The target is the immunity protein Imm1 from Clostridiaceae, or possibly one domain of it.

Target sequence: MDFSSLVLMEKDIKTNQFIKEMGSFAVNEGAEYITKFYYDGEKVNIFFDTNRDVEEWEFYAIYDLFDGSAFEENGFILEEVDDEYNPTWVLKFDYIEEHNKMEEKIQLACEIIEEEMNKVFENIKNKEEEYKE

Starting minibinder sequence: NNEKKFGMVRDAVEYLADYLLYLAKKNPDNPIIKELYEEAMGLVEDPDSTKEEFEELYDKVKEFKKTADEEAQIVLAEFLYLVKQVLKRM

Backbone model:
């Protein structure tokens, strides 16, 4: 897989339609988890999931144990996304006018996603009995 | 199990379709773009859509990409990549 950039589209929330290309930005490892990437007129949105199918007990354990603090410390808002087959989140941050700084922010998001995803999969290994019923 | 994978491919194809609609509006004289958009949304909305049908749509959009202008080719490649990653997991 050779995945070097993502296009940022602006989406009109009222119509749920793309209205403008904002630019393309280089990405890092962790981008494999990203599923959607758009500007909603207020915030840049980065959606990501587990990049693999999880078991029912894992679904609950991952949502319980996923640590969002690194995102918040770095200026991202992290929210869970309902009604997905696998655990899914959205990162939100203010649009950054300077291209290289926007690119740095997106690459930072990729790094944190990869790190926190690796940690949560490790942390749930001891929790199967707790989340099975 | 199949419901999880079809949900992910439906999301990826719908995301691609959002871009196809954008392109169709910018290129109203090219009916192929709108037709691809409508086919993509038809598959997303049809509960009986198959992996093979999603693969066929992917291939059609990939072929259309070859005829698009250079800027659209770059963007389409990024959206198609996301669809391809999900198709590989099916």
């Amino acid at each position: 897989m050779d995945f070097s950039s993502l296009v940022l589209m602006e989406k009109d929330i009222k119509t749920n339609q793309f209205i403008k290309e904002m630019g393309s930005f280089a990405v890092n490892e962790g981008a494999e988890y990203i599923t959607k990437f758009y500007y909603d007129g207020e915030k840049v949105n980065i959606f990501f999931d587990t990049n693999r199918d999880v078991e029912e007990w894992e679904f609950y354990a991952i949502y319980d144990l996923f640590d969002g603090s690194a995102f918040e410390e770095n200026g991202f808002i992290l929210e869970e996304v309902d009604d997905e087959y696998n655990p899914t989140w959205v990162l939100k941050f203010d649009y950054i006018e300077e291209h290289n700084k926007m690119e740095e922010k997106i690459q930072l998001a990729c790094e944190i996603i990869e790190e926190e995803m690796n940690k949560v999969f490790e942390n749930i290994k001891n929790k199967e009995e707790e989340y099975k019923e | 199990n199949n419901e999880k994978k079809f949900g992910m491919v439906r999301d990826a194809v719908e995301y691609l379709a959002d871009y196809l609609l954008y392109l169709a509006k910018k290129n109203p004289d090219n009916p192929i773009i709108k037709e691809l958009y409508e086919e993509a949304m038809g598959l997303v909305e049809d509960p009986d859509s198959t992996k093979e049908e999603f693969e066929e749509l992917y291939d059609k959009v990939k072929e259309f990409k070859k005829t698009a202008d250079e800027e659209a080719q770059i963007v389409l490649a990024e959206f198609l990549y996301l669809v391809k990653q999900v198709l590989k997991r099916m």

All structures and outcomes here are computed by a structural model, so they are plausible predictions that no measurement has confirmed.

What happens with the swap E71M, in the binder's fourth helix, where E71 has no steady contact with the target?

Predicted affinity is much higher than for the starting design, and this mutant becomes the running best. M71 rests against target V7 and E21. Methionine probably helps by covering the valine with a nonpolar chain and removing a negative charge near the target's glutamate. Elsewhere, binder K4 gains hydrogen bonds to target Y85 and N86, and binder Y22 to target E21, while binder E78 loses its bond to target S5.

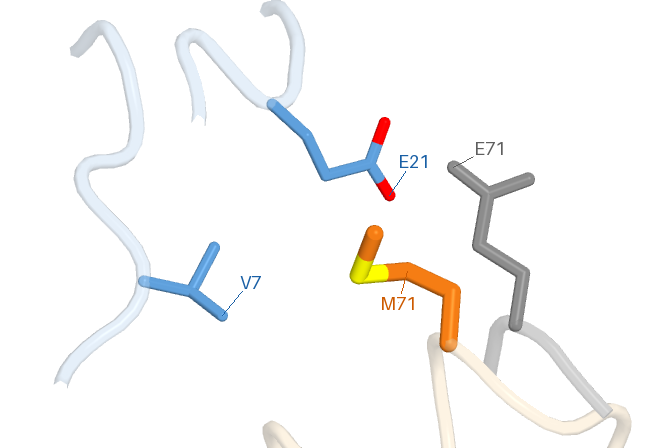
E71M beside target V7 and E21, with the old side chain gray, the new one orange and target residues blue. Dashes in these pictures mark polar contacts in a single prediction; the text counts only contacts that most of the models share.

In the binder's first helix, M8 leans on target Y85. How does M8Y fare?

Predicted binding is reduced, so M8 stays. The tyrosine touches target Y85 and N86 and hydrogen-bonds to their backbone, while binder E78 loses its packing against target V7. The added bonds do not explain the decline, though a rigid ring may fit this loop less easily than flexible methionine.

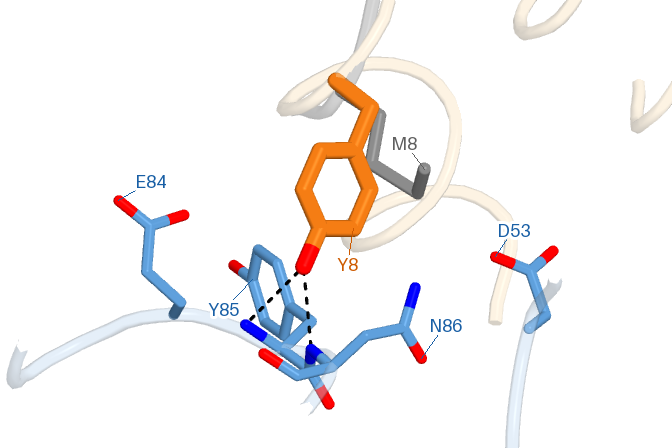
M8Y with target D53, E84, Y85 and N86.

Binder D18, in the first helix, forms a salt bridge with target K11 and touches target F18. What does D18H do?

It lowers predicted affinity and is dropped. H18 meets target N16 and F18 but makes no salt bridge, and binder E78 again slips off target V7. The lost charge pairing, the bulkier ring or both may be responsible.

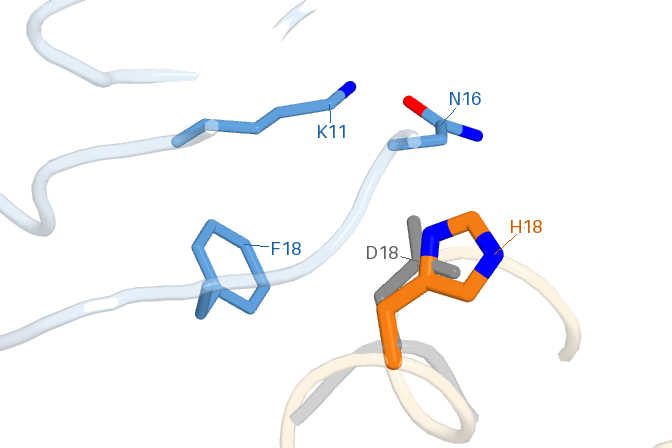
D18H with target K11, N16 and F18.

What follows from L82F, at a fourth-helix leucine that lies against target T35?

Predicted binding is reduced, and the running best keeps L82. Phenylalanine touches the same threonine and finds no new partner, which suggests that its extra bulk is awkward here.

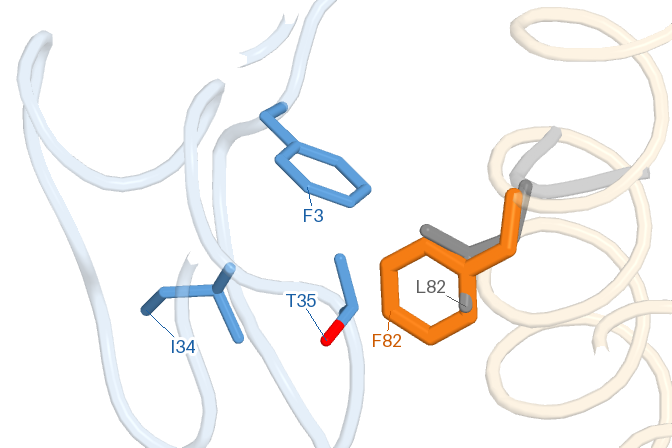
L82F near target F3, I34 and T35.

On the fourth helix, binder E78 contacts target L6 and V7 and hydrogen-bonds to the V7 backbone. Does E78N change anything?

Predicted binding is essentially unchanged, so the swap is not kept. N78 still touches target L6 and bonds to the backbone of target S5 and V7. Binder I74 reaches target V7, while binder L21 leaves target Q17. A neutral amide seems to serve this strand as well as a charged group.

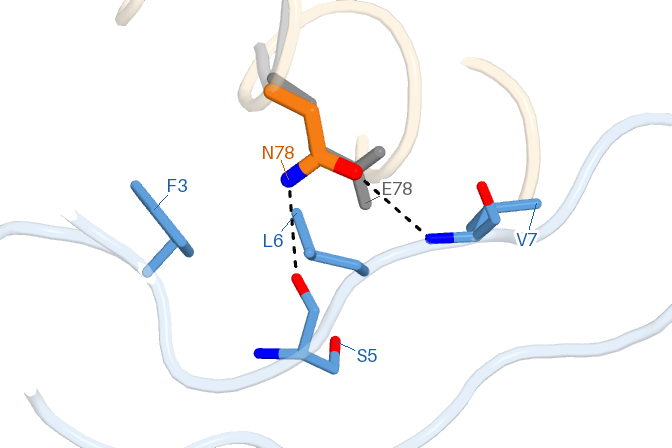
E78N with target F3, S5, L6 and V7.

Binder V75, also in the fourth helix, sits against target V7. What is the effect of trimming it with V75A?

The mutant has higher predicted affinity and becomes the running best. A75 still touches target V7, and binder I74 now meets target S5 and V7. The smaller side chain may let the helix settle closer to the strand, even though binder E78 loses its hold on target V7 and binder Y22 its hydrogen bond to target E21.

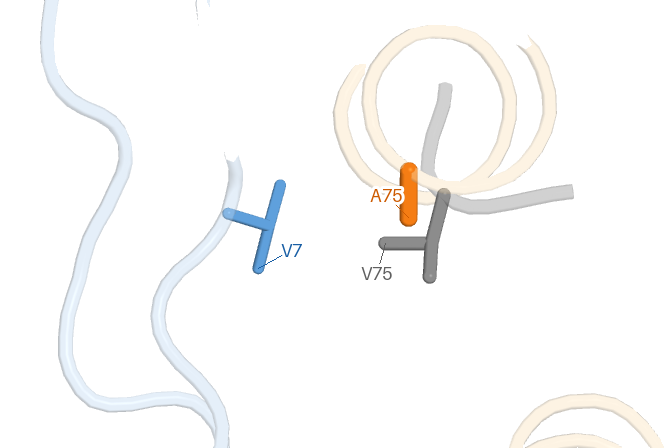
V75A against target V7.

Binder K5, in the first helix, forms a salt bridge with target D53, and binder F79, in the fourth, contacts target F18. What do K5Y and F79Y do together?

Predicted affinity stays about level, and neither swap is carried forward. Y5 touches and hydrogen-bonds to target D53, while Y79 only grazes target M9 and F18. Among other shifts, binder K4 takes up a salt bridge with target D53 but loses its bond to the target Y85 backbone. Gains and losses may cancel, though the swaps cannot be judged separately.

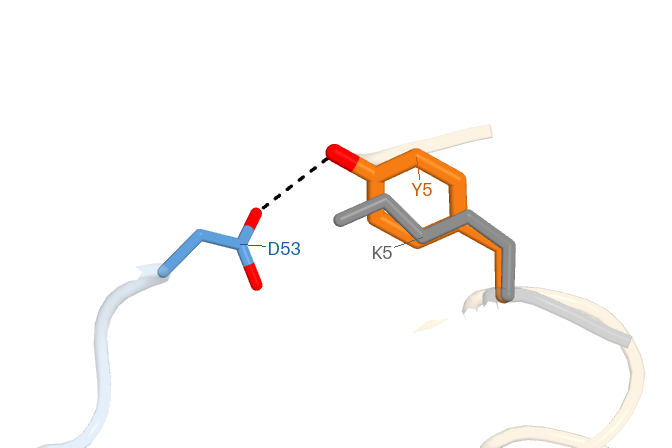
K5Y beside target D53.

How does the design respond to A75W, at the alanine facing target V7?

Predicted affinity is far lower, so A75 remains. The tryptophan presses against target V7, L8, M9, E21 and G23, and the binder shifts position. Binder K4 loses its bonds to target Y85 and N86, and binder K5 its salt bridge to target D53. With alanine ahead of valine and tryptophan far behind, space here appears tight.

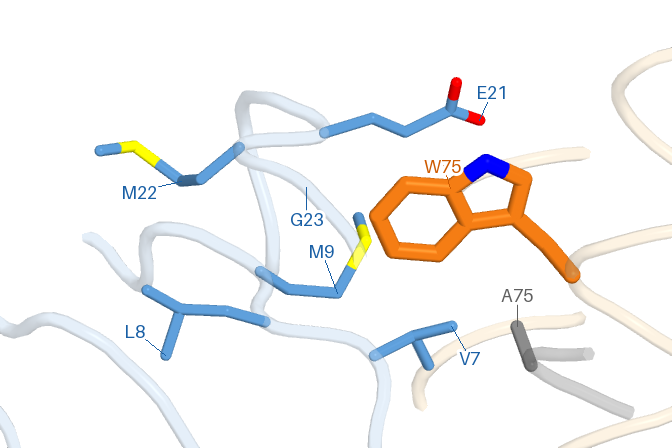
A75W among target V7, L8, M9, E21, M22 and G23.

G7, in the binder's first helix, hardly reaches target Y85. What comes of G7A?

Predicted binding is about the same, and G7 stays. The added methyl group meets target Y85, and binder Y81 picks up target D2, but these contacts are apparently too minor to matter.

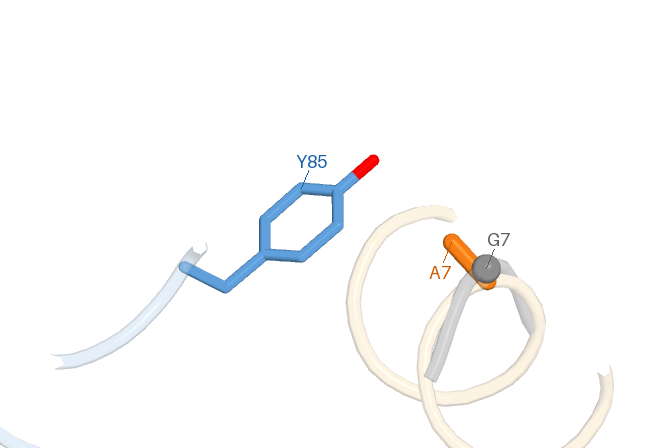
G7A next to target Y85.

Binder Y22, in the first helix, lies across target M9, F18, I19 and E21. What does Y22R bring?

Predicted binding is sharply reduced, and the tyrosine is retained. R22 touches target M9, F18, I19 and K20, and both it and binder K26 form salt bridges with target E21. The likely reason for the loss is that this largely nonpolar patch suits an aromatic ring, and charge pairs at its edge cannot compensate.

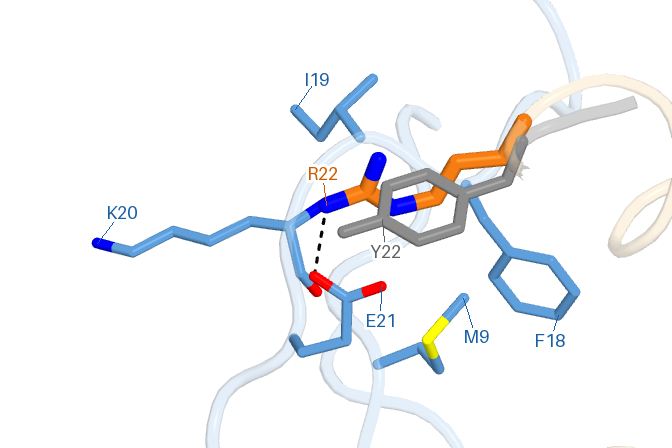
Y22R with target M9, F18, I19, K20 and E21.

In the first helix, binder Y15 touches target F18 and K36 and bonds to the target F37 backbone, while in the fourth, binder E78 touches target F3 and L6. What happens when Y15W and E78H are combined?

Predicted binding is improved, and both swaps enter the running best. W15 gives up the backbone bond but adds target Y38 to its contacts. H78 keeps target F3 and L6, reaches target I34 and bonds to its backbone. Binder I74, Y81 and Q85 also gain contacts with target S24, E32 and N51, respectively. Broader coverage by both helices may explain the gain, but neither swap can be credited alone.

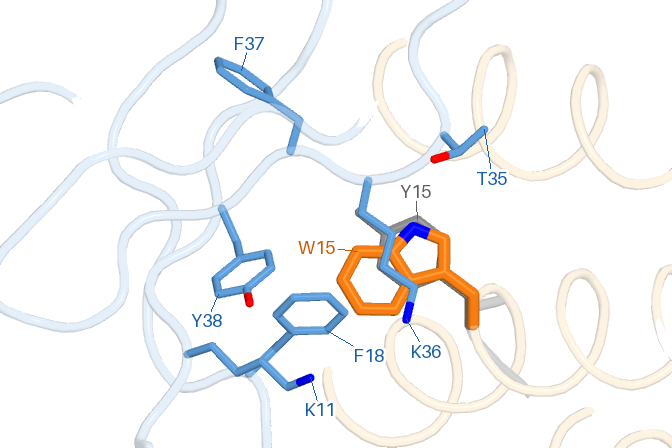
Y15W with target K11, F18, T35, K36, F37 and Y38.

Early in the first helix, binder K4 rests on target Y85 and hydrogen-bonds to target N86 and the backbone of target V54 and Y85. How does K4I compare?

There is no clear change in predicted affinity, so K4 stays. Isoleucine keeps only the contact with target Y85, which suggests that the lysine's hydrogen bonds add little net benefit.

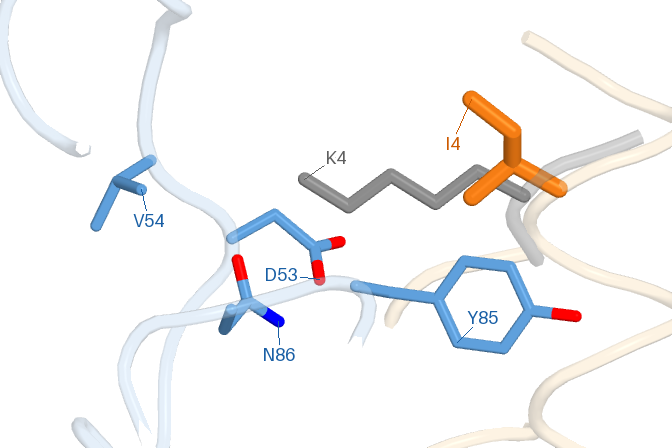
K4I near target D53, V54, Y85 and N86.

Binder Y81, in the fourth helix, contacts target F3 and E32 and bonds to the E32 backbone. What does Y81S do?

Predicted binding holds roughly steady, and the swap is set aside. Serine touches only target F3, and binder Q85 loses its bond to target N51. The ring and these bonds seem dispensable.

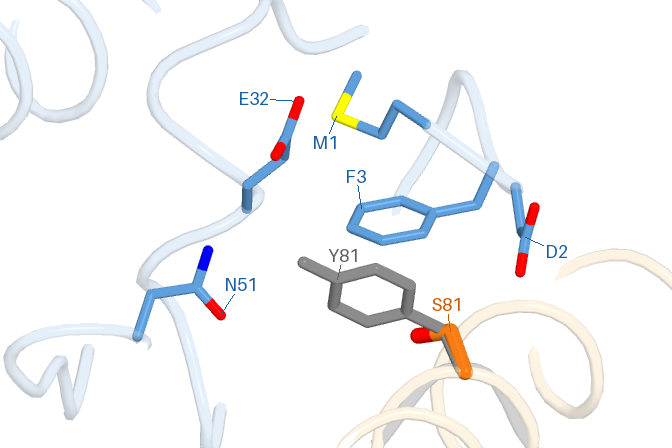
Y81S with target M1, D2, F3, E32 and N51.

Binder W15 lies against target F18, K36 and Y38, and binder H78 against target F3, L6 and I34. What results from W15Y together with H78V?

This mutant has lower predicted affinity, so W15 and H78 remain. Y15 regains the bond to the target F37 backbone but loses target Y38, while V78 loses target I34 and has no polar group to bond with its backbone. Binder I74, Y81 and K84 also lose contacts. The result supports the W15 and H78 pairing without showing which matters more.

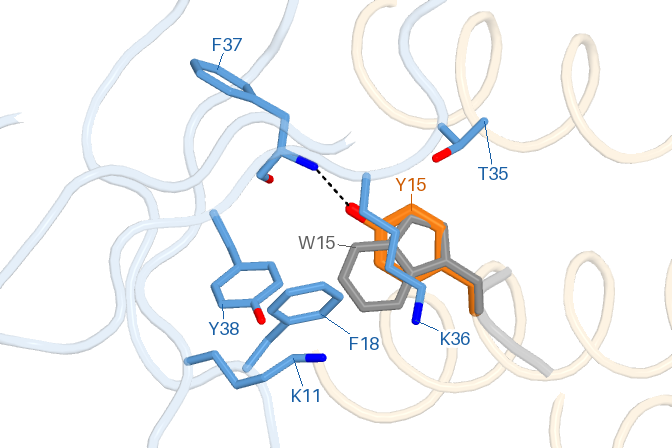
W15Y with target K11, F18, T35, K36, F37 and Y38.

In the first helix, binder K5 pairs with target D53, and binder Y19 rests on target M9 and F18. How do K5R and Y19A fare together?

Predicted binding is practically unchanged, and neither is kept. R5 preserves the salt bridge, while A19 merely brushes target F18. Binder W15 and D18 now engage target K11, which may offset the loss of the ring.

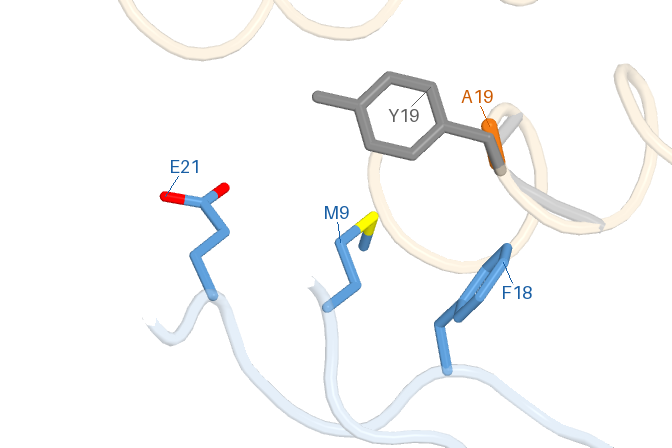
Y19A near target M9, F18 and E21.

What about K4M, which replaces the lysine bonded to target V54, Y85 and N86?

Predicted affinity is much the same, leaving the running best as it is. Methionine lies against target Y85 without the hydrogen bonds. As with isoleucine, a nonpolar contact with that ring appears sufficient.

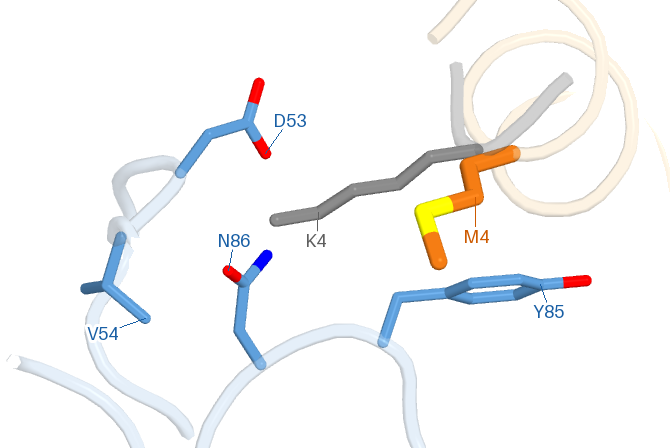
K4M near target D53, V54, Y85 and N86.

Binder L21, in the first helix, makes only glancing contact with target Q17. Does L21H make a difference?

Predicted binding is effectively unchanged, and L21 stays. Histidine likewise just skims target Q17, so the position probably lies too near the rim to count for much.

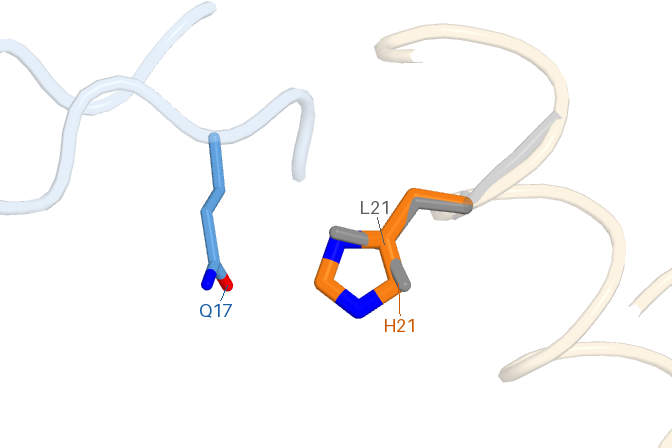
L21H beside target Q17.

In the running best, binder D18 touches target F18 but no longer forms a salt bridge with target K11. What is the effect of D18N?

Predicted affinity hardly moves, so D18 is retained. N18 keeps the contact with target F18, and binder W15, L21 and Y22 reach target K11, Q17 and K20, respectively. The charge seems unnecessary in this setting, which hints that size played a part in the earlier histidine result.

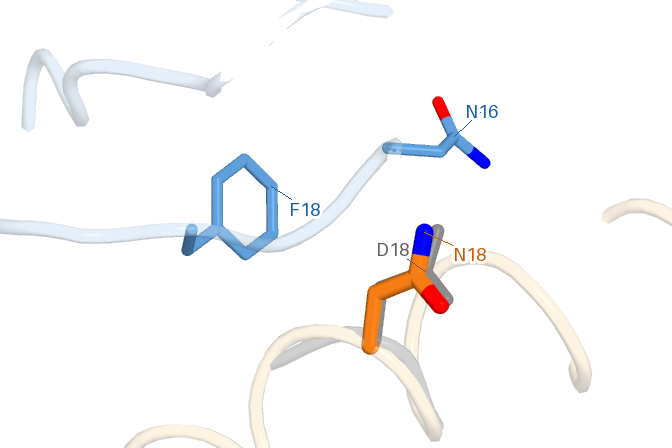
D18N with target N16 and F18.

What happens when Y19F removes the hydroxyl from the binder ring that rests on target M9 and F18?

The mutant shows about the same predicted binding and is not adopted. F19 touches the same residues, while binder W15 gains target K11 and binder K84 loses its salt bridge to target D2. The hydroxyl appears to contribute little.

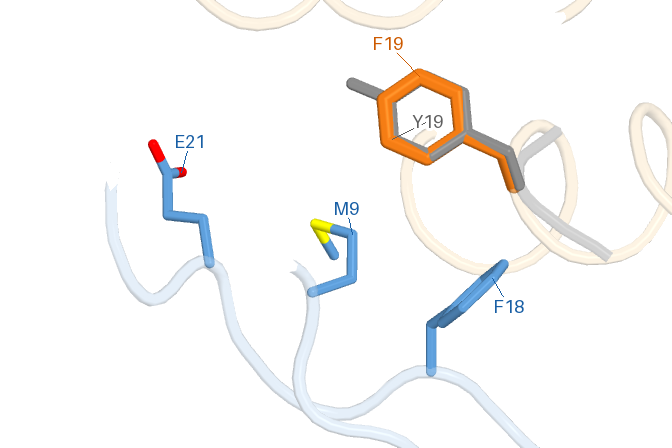
Y19F near target M9, F18 and E21.

The best design overall carries Y15W, E71M, V75A and E78H, and its predicted affinity is much higher than that of the start.

Its sequence: NNEKKFGMVRDAVEWLADYLLYLAKKNPDNPIIKELYEEAMGLVEDPDSTKEEFEELYDKVKEFKKTADEMAQIALAHFLYLVKQVLKRM

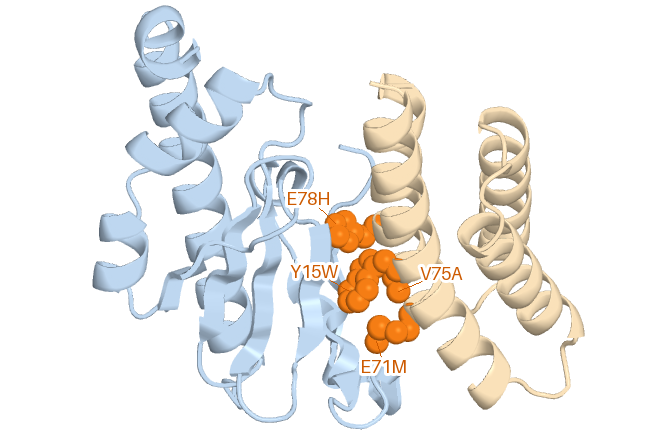
The whole final complex, with the target pale blue, the binder pale orange and the side chains that differ from the start as orange spheres.

For this target, the predictions favor a binder whose first and fourth helices cover the nonpolar strand surface around target V7, M9 and F18. On the binder, the clearest preferences are methionine over glutamate at 71, a small residue such as alanine at 75, and aromatic tyrosine over arginine at 22. Binder W15 and H78 are favored as a pair, extending the interface to target Y38 and I34. Binder positions 4, 7, 19, 21 and 81 tolerate the swaps tried, as do 5 and 79 within combined mutants.

The predictions weigh most heavily against tryptophan at binder position 75 and arginine at 22, and also against the rings introduced by M8Y, D18H and L82F. Added hydrogen bonds or salt bridges do not reliably raise predicted affinity here, and side chains whose size and nonpolar surface match the site appear to matter more.